The starting design is an antibody Fv, modelled against a helical face of a four helix bundle protein from a Lentimicrobiaceae bacterium. No binding measurements enter this account: every structure and outcome is computed.

Target: MRNYRSYDFWKDSLILAKTIYQLTDSFPKYDAIINQMQRAAISIPSNIAEGSSRSSLNDFARYLEISIGSLYELETQIELSYMLKYINKTEYNDLIVNIQSIEKRLHSFIKKIRSIN

Starting design: VH: EVQLLESGGGLVQPGGSLRLSCAASGFMFSLAPLNWVRQAPGKGLEWVSSIYPSPDSTYYADSLKGRFTISRDNSKNTLYLQMNSLRAEDTAVYYCARLDNDGMLIWGQGTLVTVSS VL: QSVLTQPPSASGTPGQRVTISCTGTSSNLGEDDSVSWYQQLPGTAPKLLIYGNNKRPSGVPNRFSGSKSGTSASLAISGLRSEDFADYYCGTENLDSKKYVFGGGTRLEIK

Modelled complex:
Amino acid sequence: MRNYRSYDFWKDSLILAKTIYQLTDSFPKYDAIINQMQRAAISIPSNIAEGSSRSSLNDFARYLEISIGSLYELETQIELSYMLKYINKTEYNDLIVNIQSIEKRLHSFIKKIRSIN
Amino acid sequence: EVQLLESGGGLVQPGGSLRLSCAASGFMFSLAPLNWVRQAPGKGLEWVSSIYPSPDSTYYADSLKGRFTISRDNSKNTLYLQMNSLRAEDTAVYYCARLDNDGMLIWGQGTLVTVSS
Amino acid sequence: QSVLTQPPSASGTPGQRVTISCTGTSSNLGEDDSVSWYQQLPGTAPKLLIYGNNKRPSGVPNRFSGSKSGTSASLAISGLRSEDFADYYCGTENLDSKKYVFGGGTRLEIK
Repeated sequence: MRNYRSYDFWKDSLILAKTIYQLTDSFPKYDAIINQMQRAAISIPSNIAEGSSRSSLNDFARYLEISIGSLYELETQIELSYMLKYINKTEYNDLIVNIQSIEKRLHSFIKKIRSIN
Repeated sequence: EVQLLESGGGLVQPGGSLRLSCAASGFMFSLAPLNWVRQAPGKGLEWVSSIYPSPDSTYYADSLKGRFTISRDNSKNTLYLQMNSLRAEDTAVYYCARLDNDGMLIWGQGTLVTVSS
Repeated sequence: QSVLTQPPSASGTPGQRVTISCTGTSSNLGEDDSVSWYQQLPGTAPKLLIYGNNKRPSGVPNRFSGSKSGTSASLAISGLRSEDFADYYCGTENLDSKKYVFGGGTRLEIK
């Protein structure tokens, strides 16, 4: 059993999810992208936590890969939100930087986990 | 445009305390990892501390153990460095820096701290 | 003492190409860690010169270039000019330890 609360990428993904909820408050009401972005954002820390319960390192890594998939989904939704002018260029750039930082840390962590065997 | 403005430097006696501030603008502060870096007169750059979007994700240079505390106030877009038990060797220009993609630092202008009788 | 190793000095004549090395270990400059380079002119704050191993920010001339291979990185400056007299620092965030480290700095002299 792993202490997932100690992972900086889990902590930062919660901050990202909170930011997505706040960001989408300004979107046009009832736009379907709101719920899709919020679900993608929540899925990132949720799969890190769920993977931490798995006994095998391979299963843990598979759940972390699901979190990376949710980061890619959110990244795509941020791109679309910018194209739709729901967010400005500063918001777009800063969100992309933050998302990619978490992806990079997760990728590095997965490499470390898989190299133990 | 990213702007970082340090303040709170000055002359302080050995054993004293000082709190540095860094006012930030032009980016989504709550999503950015932030750093303090110092440079003693005539010396090279020395990383001091980092803080990630989650405020309890903090990291310190080994040489500073327990004397300095990094913190952030996301509601005020401000980064802090609390420096205690100051010594002559802590005399330096202290820079605030934002950590961006690919490990790059975006620098402020610096504030001078002088520890002397 | 987790620092990156740079030569303490380098020199060249106007128009020449000079290379400044930055060497780490797998523990502080690993495969996934990116190198940045900073230029510090006398009496000024450091300024970003290269990031992501080889990328230039807007406003940095293309005569500055960077590379990374394994645990070593290099800054190349072609067409040296007298205004390139400065201290040059490499830096990296280690993704495993979350700590940032700098090289010791290289003073570039133009003869």

Numbering runs sequentially along each chain. Binder residues are marked heavy or light, and unmarked residues are the target's.

In CDR-H1, heavy M28 rests on E91 and D94, and heavy L31 on T19, L95 and N98. CDR-H2 covers D8, K11, D12 and I15, while CDR-H3 lies over V97. The light chain offers acids to K111 and K112, and light K98 pairs with D8.

## Variant 1

Suppose someone swaps in heavy L31->F and light D32->S. Would that be an upgrade for binding?

Prediction: No, a large downgrade. The complex has no reliable pose, so there are no new contacts to inspect. Phenylalanine may be too bulky for the leucine's site, and serine gives up the charge that paired with K111. Either could be responsible.

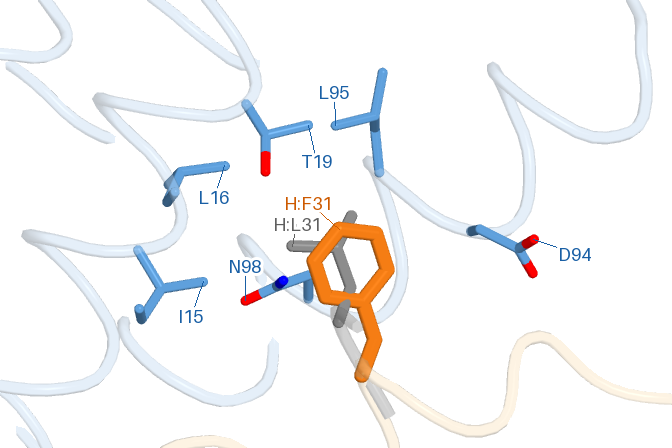
Heavy L31->F near T19, L95 and N98, with the old side chain gray, the new one orange and target residues blue. Each close-up shows one of several predicted models, with close polar atoms joined by dashes; the text follows the consensus of the predictions, so the two can differ.

## Variant 2

Is this binder improved by light E93->D and light K98->Y?

Prediction: It appears so. Light E93 had no steady partner, whereas the shorter aspartate forms a salt bridge with R105. Light Y98 gives up the lysine's bridge to D8, but still lies against D8 and R105 and hydrogen-bonds to the F9 backbone. Removing a positive charge beside R105 may also help. Both swaps carry forward.

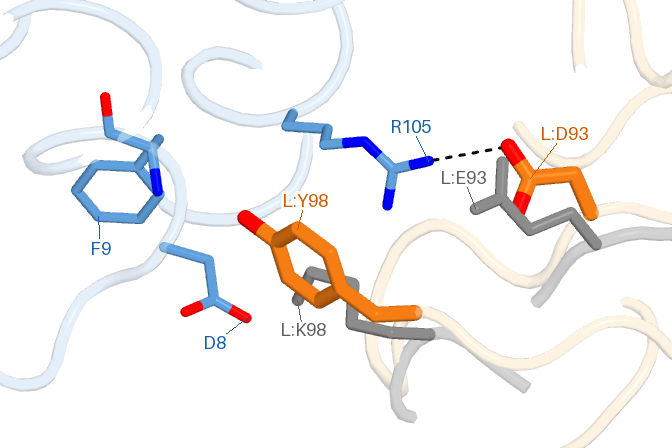
Light K98->Y and light E93->D with D8, F9 and R105.

## Variant 3

After heavy S30->V, heavy N101->Y and light S34->E, how well does this binder bind?

Prediction: Probably better than the best design so far. Heavy N101 touched V97 and hydrogen-bonded to Q100. The tyrosine covers both I96 and V97 and bonds to N93, a plausible fit for a nonpolar patch with a polar rim. Light E34 adds a salt bridge to K104, while heavy V30 only grazes I15 and T19. All three are kept, and share the credit.

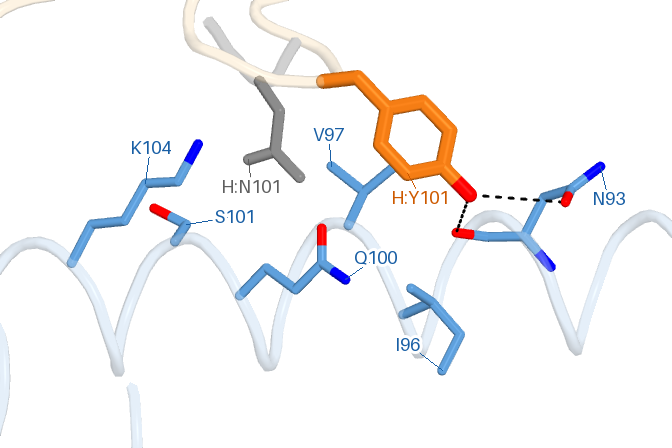
Heavy N101->Y among N93, I96, V97 and Q100.

## Variant 4

Would swapping in heavy A32->R, heavy D102->L and light D93->L be an upgrade?

Prediction: No, a downgrade. Heavy R32 reaches D94 and V97, which alanine did not, but its salt bridge to D94 replaces that of heavy R98. Meanwhile the leucines remove bridges to K104 and R105, which may outweigh any gain.

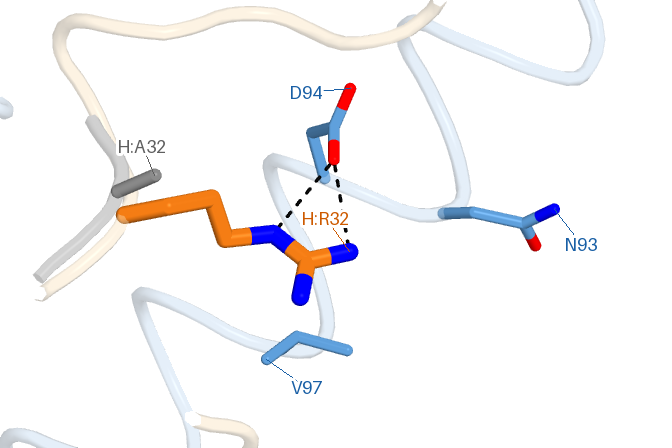
Heavy A32->R beside N93, D94 and V97.

## Variant 5

Is the binder improved by heavy L99->E, heavy D102->L and light D93->L?

Prediction: It appears not; binding worsens. Heavy L102 settles against S101 and K104, but the bridges to K104 and R105 again disappear. Heavy E99 finds no steady partner where leucine brushed R105.

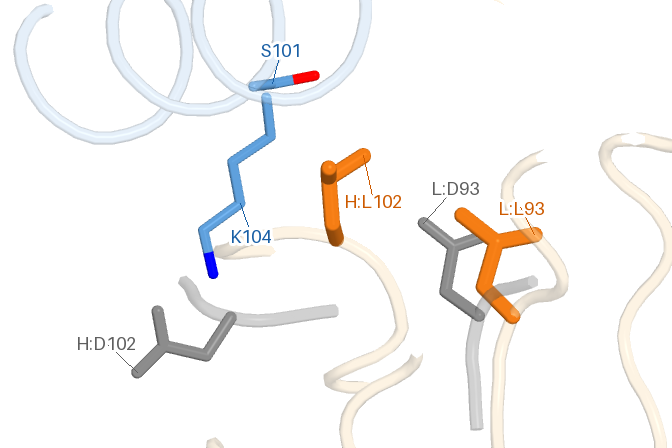
Heavy D102->L and light D93->L with S101 and K104, the old binder laid onto the new pose.

## Variant 6

With just heavy L99->E and light D93->L, how well does it bind?

Prediction: Probably far less well than the best design so far. R105 loses its bridge to light D93 and its hydrogen bonds to heavy Y52 and the light L95 backbone. Light D93->L is common to these three setbacks, making it the main suspect. The contacts do not explain why keeping heavy D102 makes the drop larger.

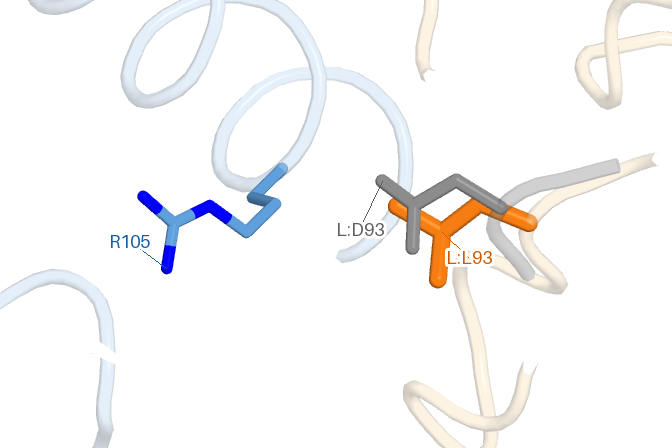
Light D93->L beside R105.

## Variant 7

Suppose the swaps are heavy A32->R, heavy P33->I and heavy L99->E. Is that an upgrade?

Prediction: Yes, an upgrade. Heavy R32 again takes over the D94 bridge and lies along V97, and heavy L31 now presses on D94 too. Heavy I33 and heavy E99 merely skim S101 and V97. The arginine is the likeliest contributor, though it is not tested alone. Its return, with heavy E99, also suggests that the earlier trouble lay mainly with the leucine swaps. All three carry forward.

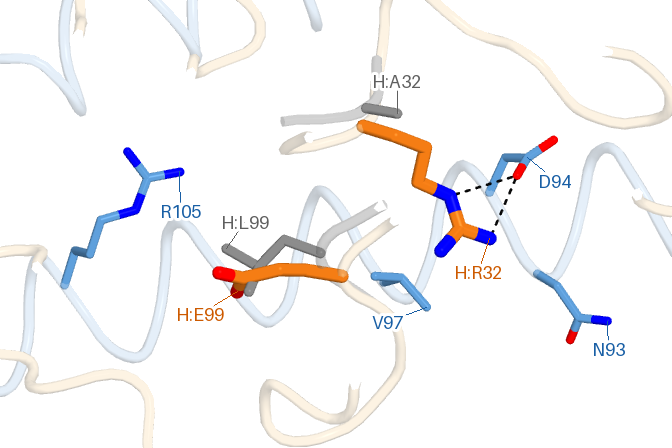
Heavy A32->R and heavy L99->E with D94, V97 and R105.

## Variant 8

Do heavy F27->H and heavy V30->H improve the binder?

Prediction: It appears not; little changes. The histidines turn glancing contacts into hydrogen bonds with E91 and T19, while heavy S57 loses its bond to D8. Bonds at an exposed edge may do little more than replace bonds to water. Neither swap is kept.

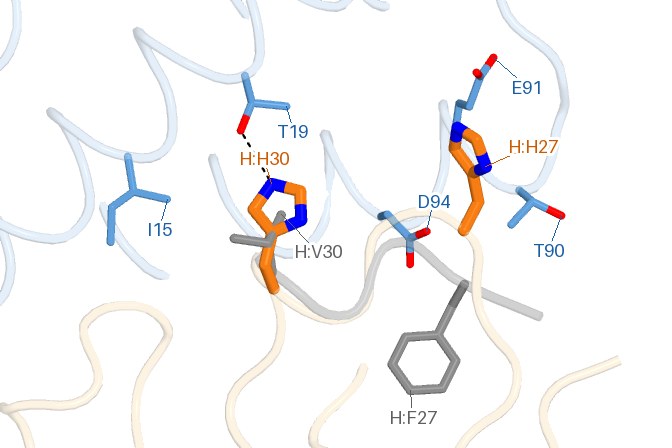
Heavy F27->H and heavy V30->H near I15, T19, E91 and D94.

## Variant 9

After heavy R32->A, heavy Y101->N and light Y98->K, how does binding fare?

Prediction: It is probably weaker than in the best design so far. All three restore starting residues. Heavy A32 loses touch with the target, and heavy N101 gives up N93 and I96. Light K98 regains the D8 bridge but leaves R105. The larger side chains seem to matter, at least as a group.

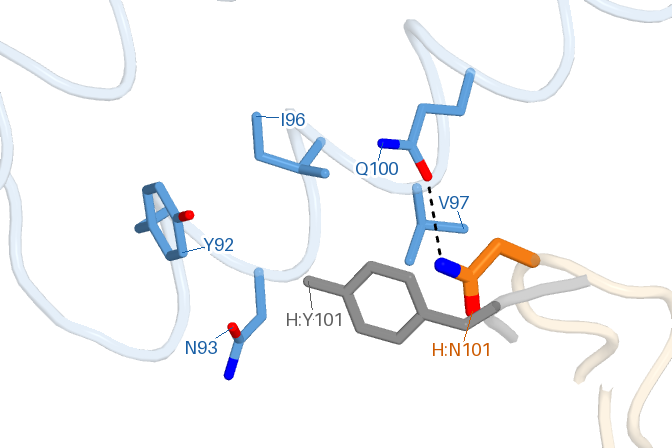
Heavy Y101->N beside N93, I96, V97 and Q100.

## Variant 10

Would heavy S54->E, heavy D100->Y and light D32->Y be an upgrade?

Prediction: No, a downgrade. Heavy E54 keeps the serine's contacts but brings an acid near D12. Light Y32 touches K111 without the old salt bridge. Heavy Y100 gains a hold on V97, while heavy Y101 shifts from N93 to Q100. The added packing apparently fails to repay these changes.

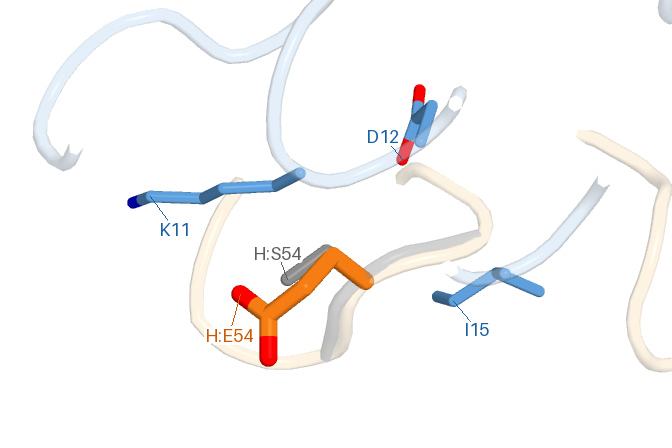
Heavy S54->E near K11, D12 and I15.

## Variant 11

Is the binder improved by heavy R32->E, heavy Y59->F and light D96->Q?

Prediction: It appears not; binding worsens sharply. Heavy E32 puts a negative charge beside D94, where arginine made a salt bridge. Heavy F59 lacks the hydroxyl that bonded to D8, and neutral light Q96 lets go of K112. Each swap removes a polar match, so the blame cannot be assigned to one.

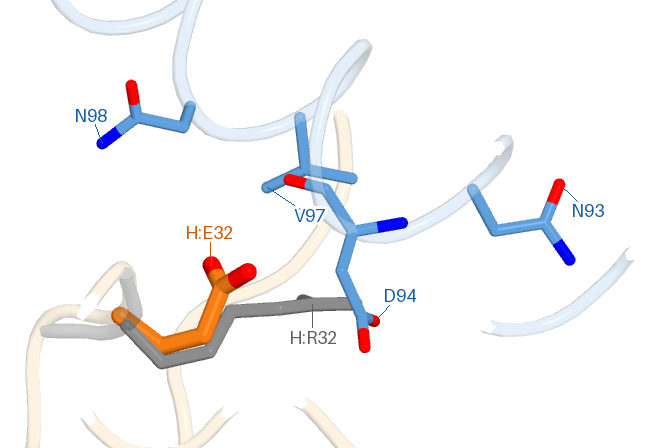
Heavy R32->E beside D94 and V97.

## Variant 12

After heavy I33->L, heavy S57->R and heavy E99->V, how well does it bind?

Prediction: Probably far less well than before. Heavy R57 replaces serine's hydrogen bond to D8 with salt bridges to D8 and D12, and the other two positions hardly touch the target before or after. The contacts do not explain this drop. Crowding near K11 or altered loop shapes are possibilities.

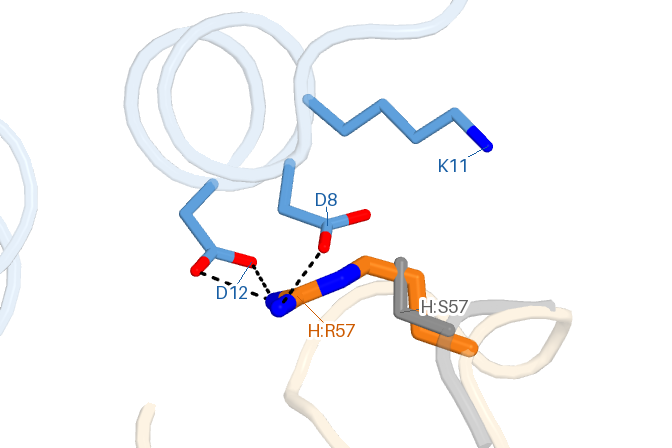
Heavy S57->R with D8, K11 and D12.

## Variant 13

Suppose someone swaps in heavy L31->G, heavy Y101->K and light Y98->H. An upgrade?

Prediction: No, a large downgrade. Glycine vacates the leucine's site on T19, D94 and L95, and only brushes N98. Heavy K101 abandons N93 and I96. Light H98 hydrogen-bonds to D8 but no longer lies against R105. Packing thins across the interface, which probably explains the size of the loss.

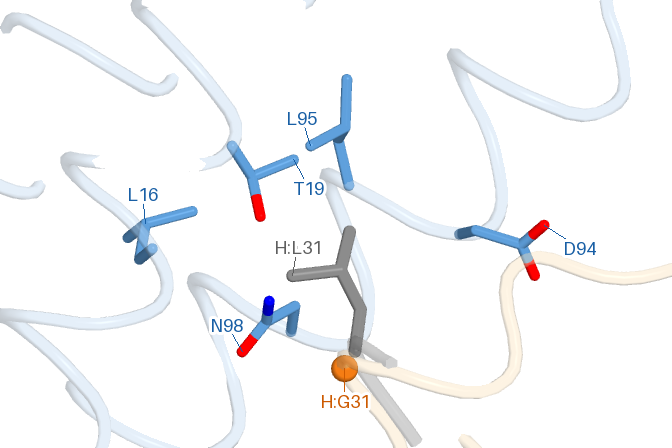
Heavy L31->G among T19, D94, L95 and N98.

## Variant 14

Do heavy M28->R, heavy R32->L and light S97->T improve the binder?

Prediction: It appears not; binding worsens. Heavy R28 keeps the backbone bond to D94 but moves from E91 toward T19. Heavy L32 retains V97 and loses D94, whose bridge passes back to heavy R98. Light T97, like the serine, has no steady contact. Nonpolar bulk may replace only part of what heavy R32 offers.

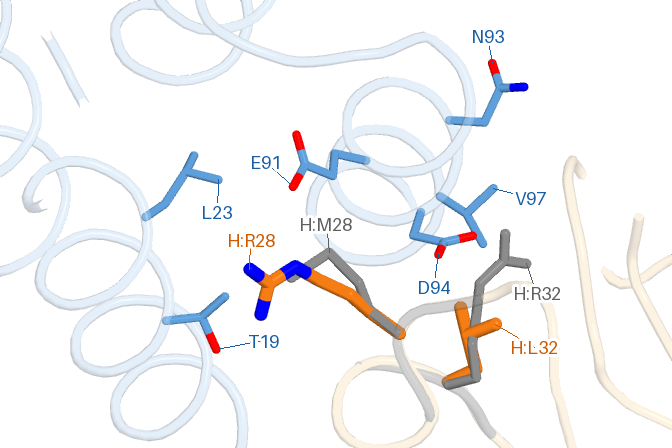
Heavy M28->R and heavy R32->L near T19, E91, D94 and V97.

## Variant 15

With heavy P53->G, heavy Y101->K and heavy D102->G, how well does it bind?

Prediction: Probably less well than before. Heavy G53 exchanges proline's packing on D12 for a backbone hydrogen bond. Heavy K101 again fails to cover I96 or reach N93, and heavy G102 drops the K104 bridge. The glycines may also loosen their loops.

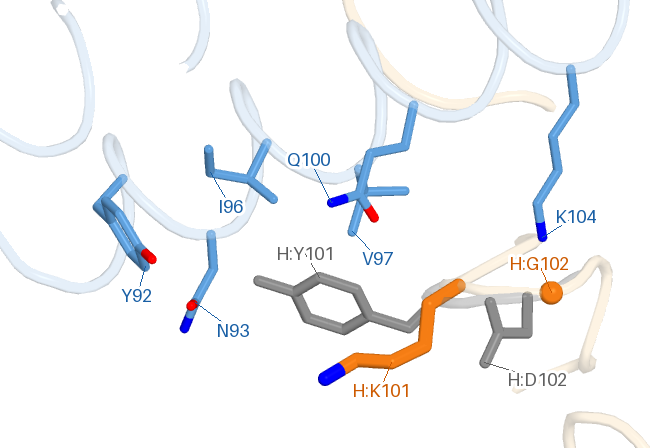
Heavy Y101->K and heavy D102->G with N93, I96, V97 and K104.

## Variant 16

Would heavy F27->L, heavy S57->T and light Y98->L be an upgrade?

Prediction: No, more of a wash. Light L98 lies against D8 and R105 as the tyrosine did, suggesting that a ring is optional there. Heavy L27 stays peripheral. Heavy T57 and heavy Y59 no longer hydrogen-bond to D8, at little apparent net cost. These swaps are not kept.

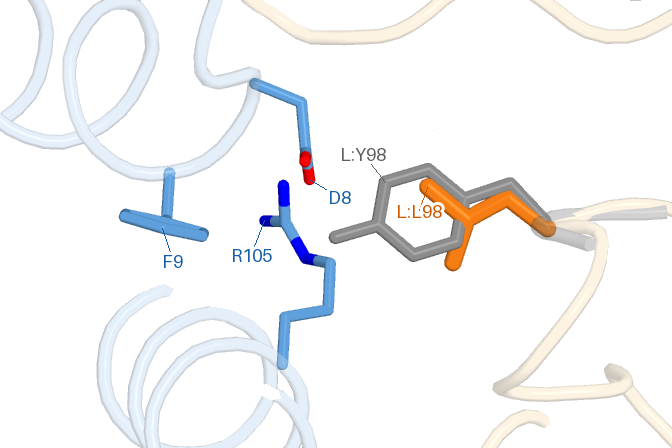
Light Y98->L beside D8, F9 and R105.

## Variant 17

Is the binder improved by heavy L31->G and heavy S54->N?

Prediction: It appears not; binding worsens greatly. No dependable pose emerges, so the fate of heavy S54's contacts with K11 and D12 is unknown. Every variant replacing heavy L31, whether with phenylalanine or glycine, fares far worse. That points to a snug site, although other swaps always come along.

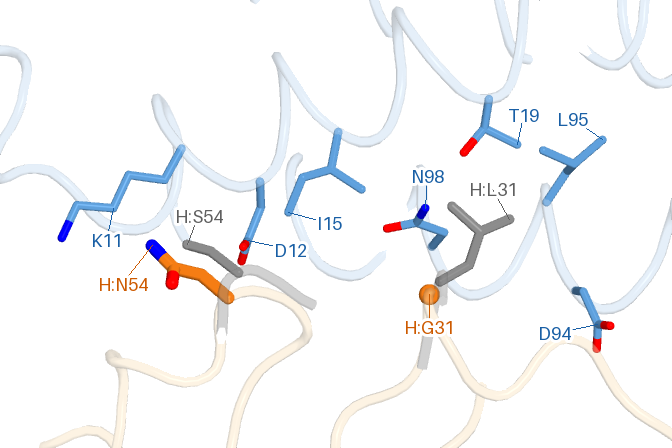
Heavy L31->G and heavy S54->N with K11, D12, T19, L95 and N98.

## What the target wants

The best design overall is variant 7, which has a confidently modelled interface and is predicted to bind far better than the start. It carries heavy S30->V, A32->R, P33->I, L99->E and N101->Y, and light S34->E, E93->D and K98->Y.

Final design: VH: EVQLLESGGGLVQPGGSLRLSCAASGFMFVLRILNWVRQAPGKGLEWVSSIYPSPDSTYYADSLKGRFTISRDNSKNTLYLQMNSLRAEDTAVYYCAREDYDGMLIWGQGTLVTVSS VL: QSVLTQPPSASGTPGQRVTISCTGTSSNLGEDDEVSWYQQLPGTAPKLLIYGNNKRPSGVPNRFSGSKSGTSASLAISGLRSEDFADYYCGTDNLDSYKYVFGGGTRLEIK

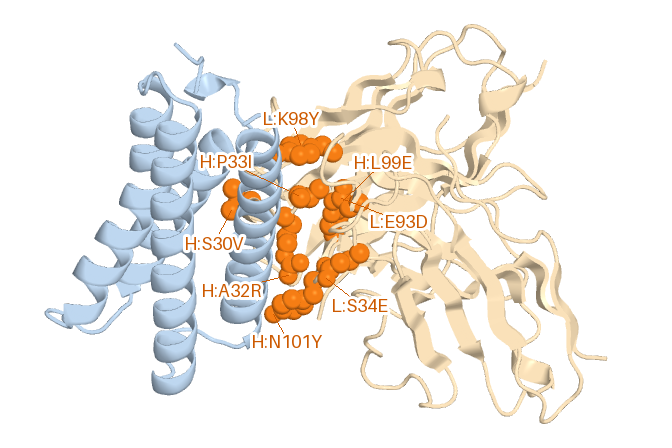
The whole final complex, with the target pale blue, the binder pale orange and side chains that differ from the start as orange spheres.

The predictions favor close packing in three places, though swaps are only ever tested in groups. The site at T19, L95 and N98 suits leucine at heavy 31. The I96 and V97 patch suits tyrosine at heavy 101, whose hydroxyl can reach N93. The surface between D8 and R105 takes tyrosine or leucine at light 98.

Around these, they favor matched charges: arginine at heavy 32 for D94, and acids at light 31, 32, 34 and 96 for K111, K104 and K112. Heavy D102 also pairs with K104, though its value is less clear. Aspartate at light 93 looks worth keeping, even though its R105 bridge is not among the final model's main contacts. Near D8 and D12, small side chains at heavy 54 and 57 and tyrosine at heavy 59 are the safer choices, while heavy 27 and 30 seem tolerant.

The predictions argue against phenylalanine or glycine at heavy 31, lysine at heavy 101, an acid facing D94, and stripping acids from the light chain. They also warn against trusting a new hydrogen bond or salt bridge on sight, since a variant can gain them and still be predicted to bind no better, or far worse.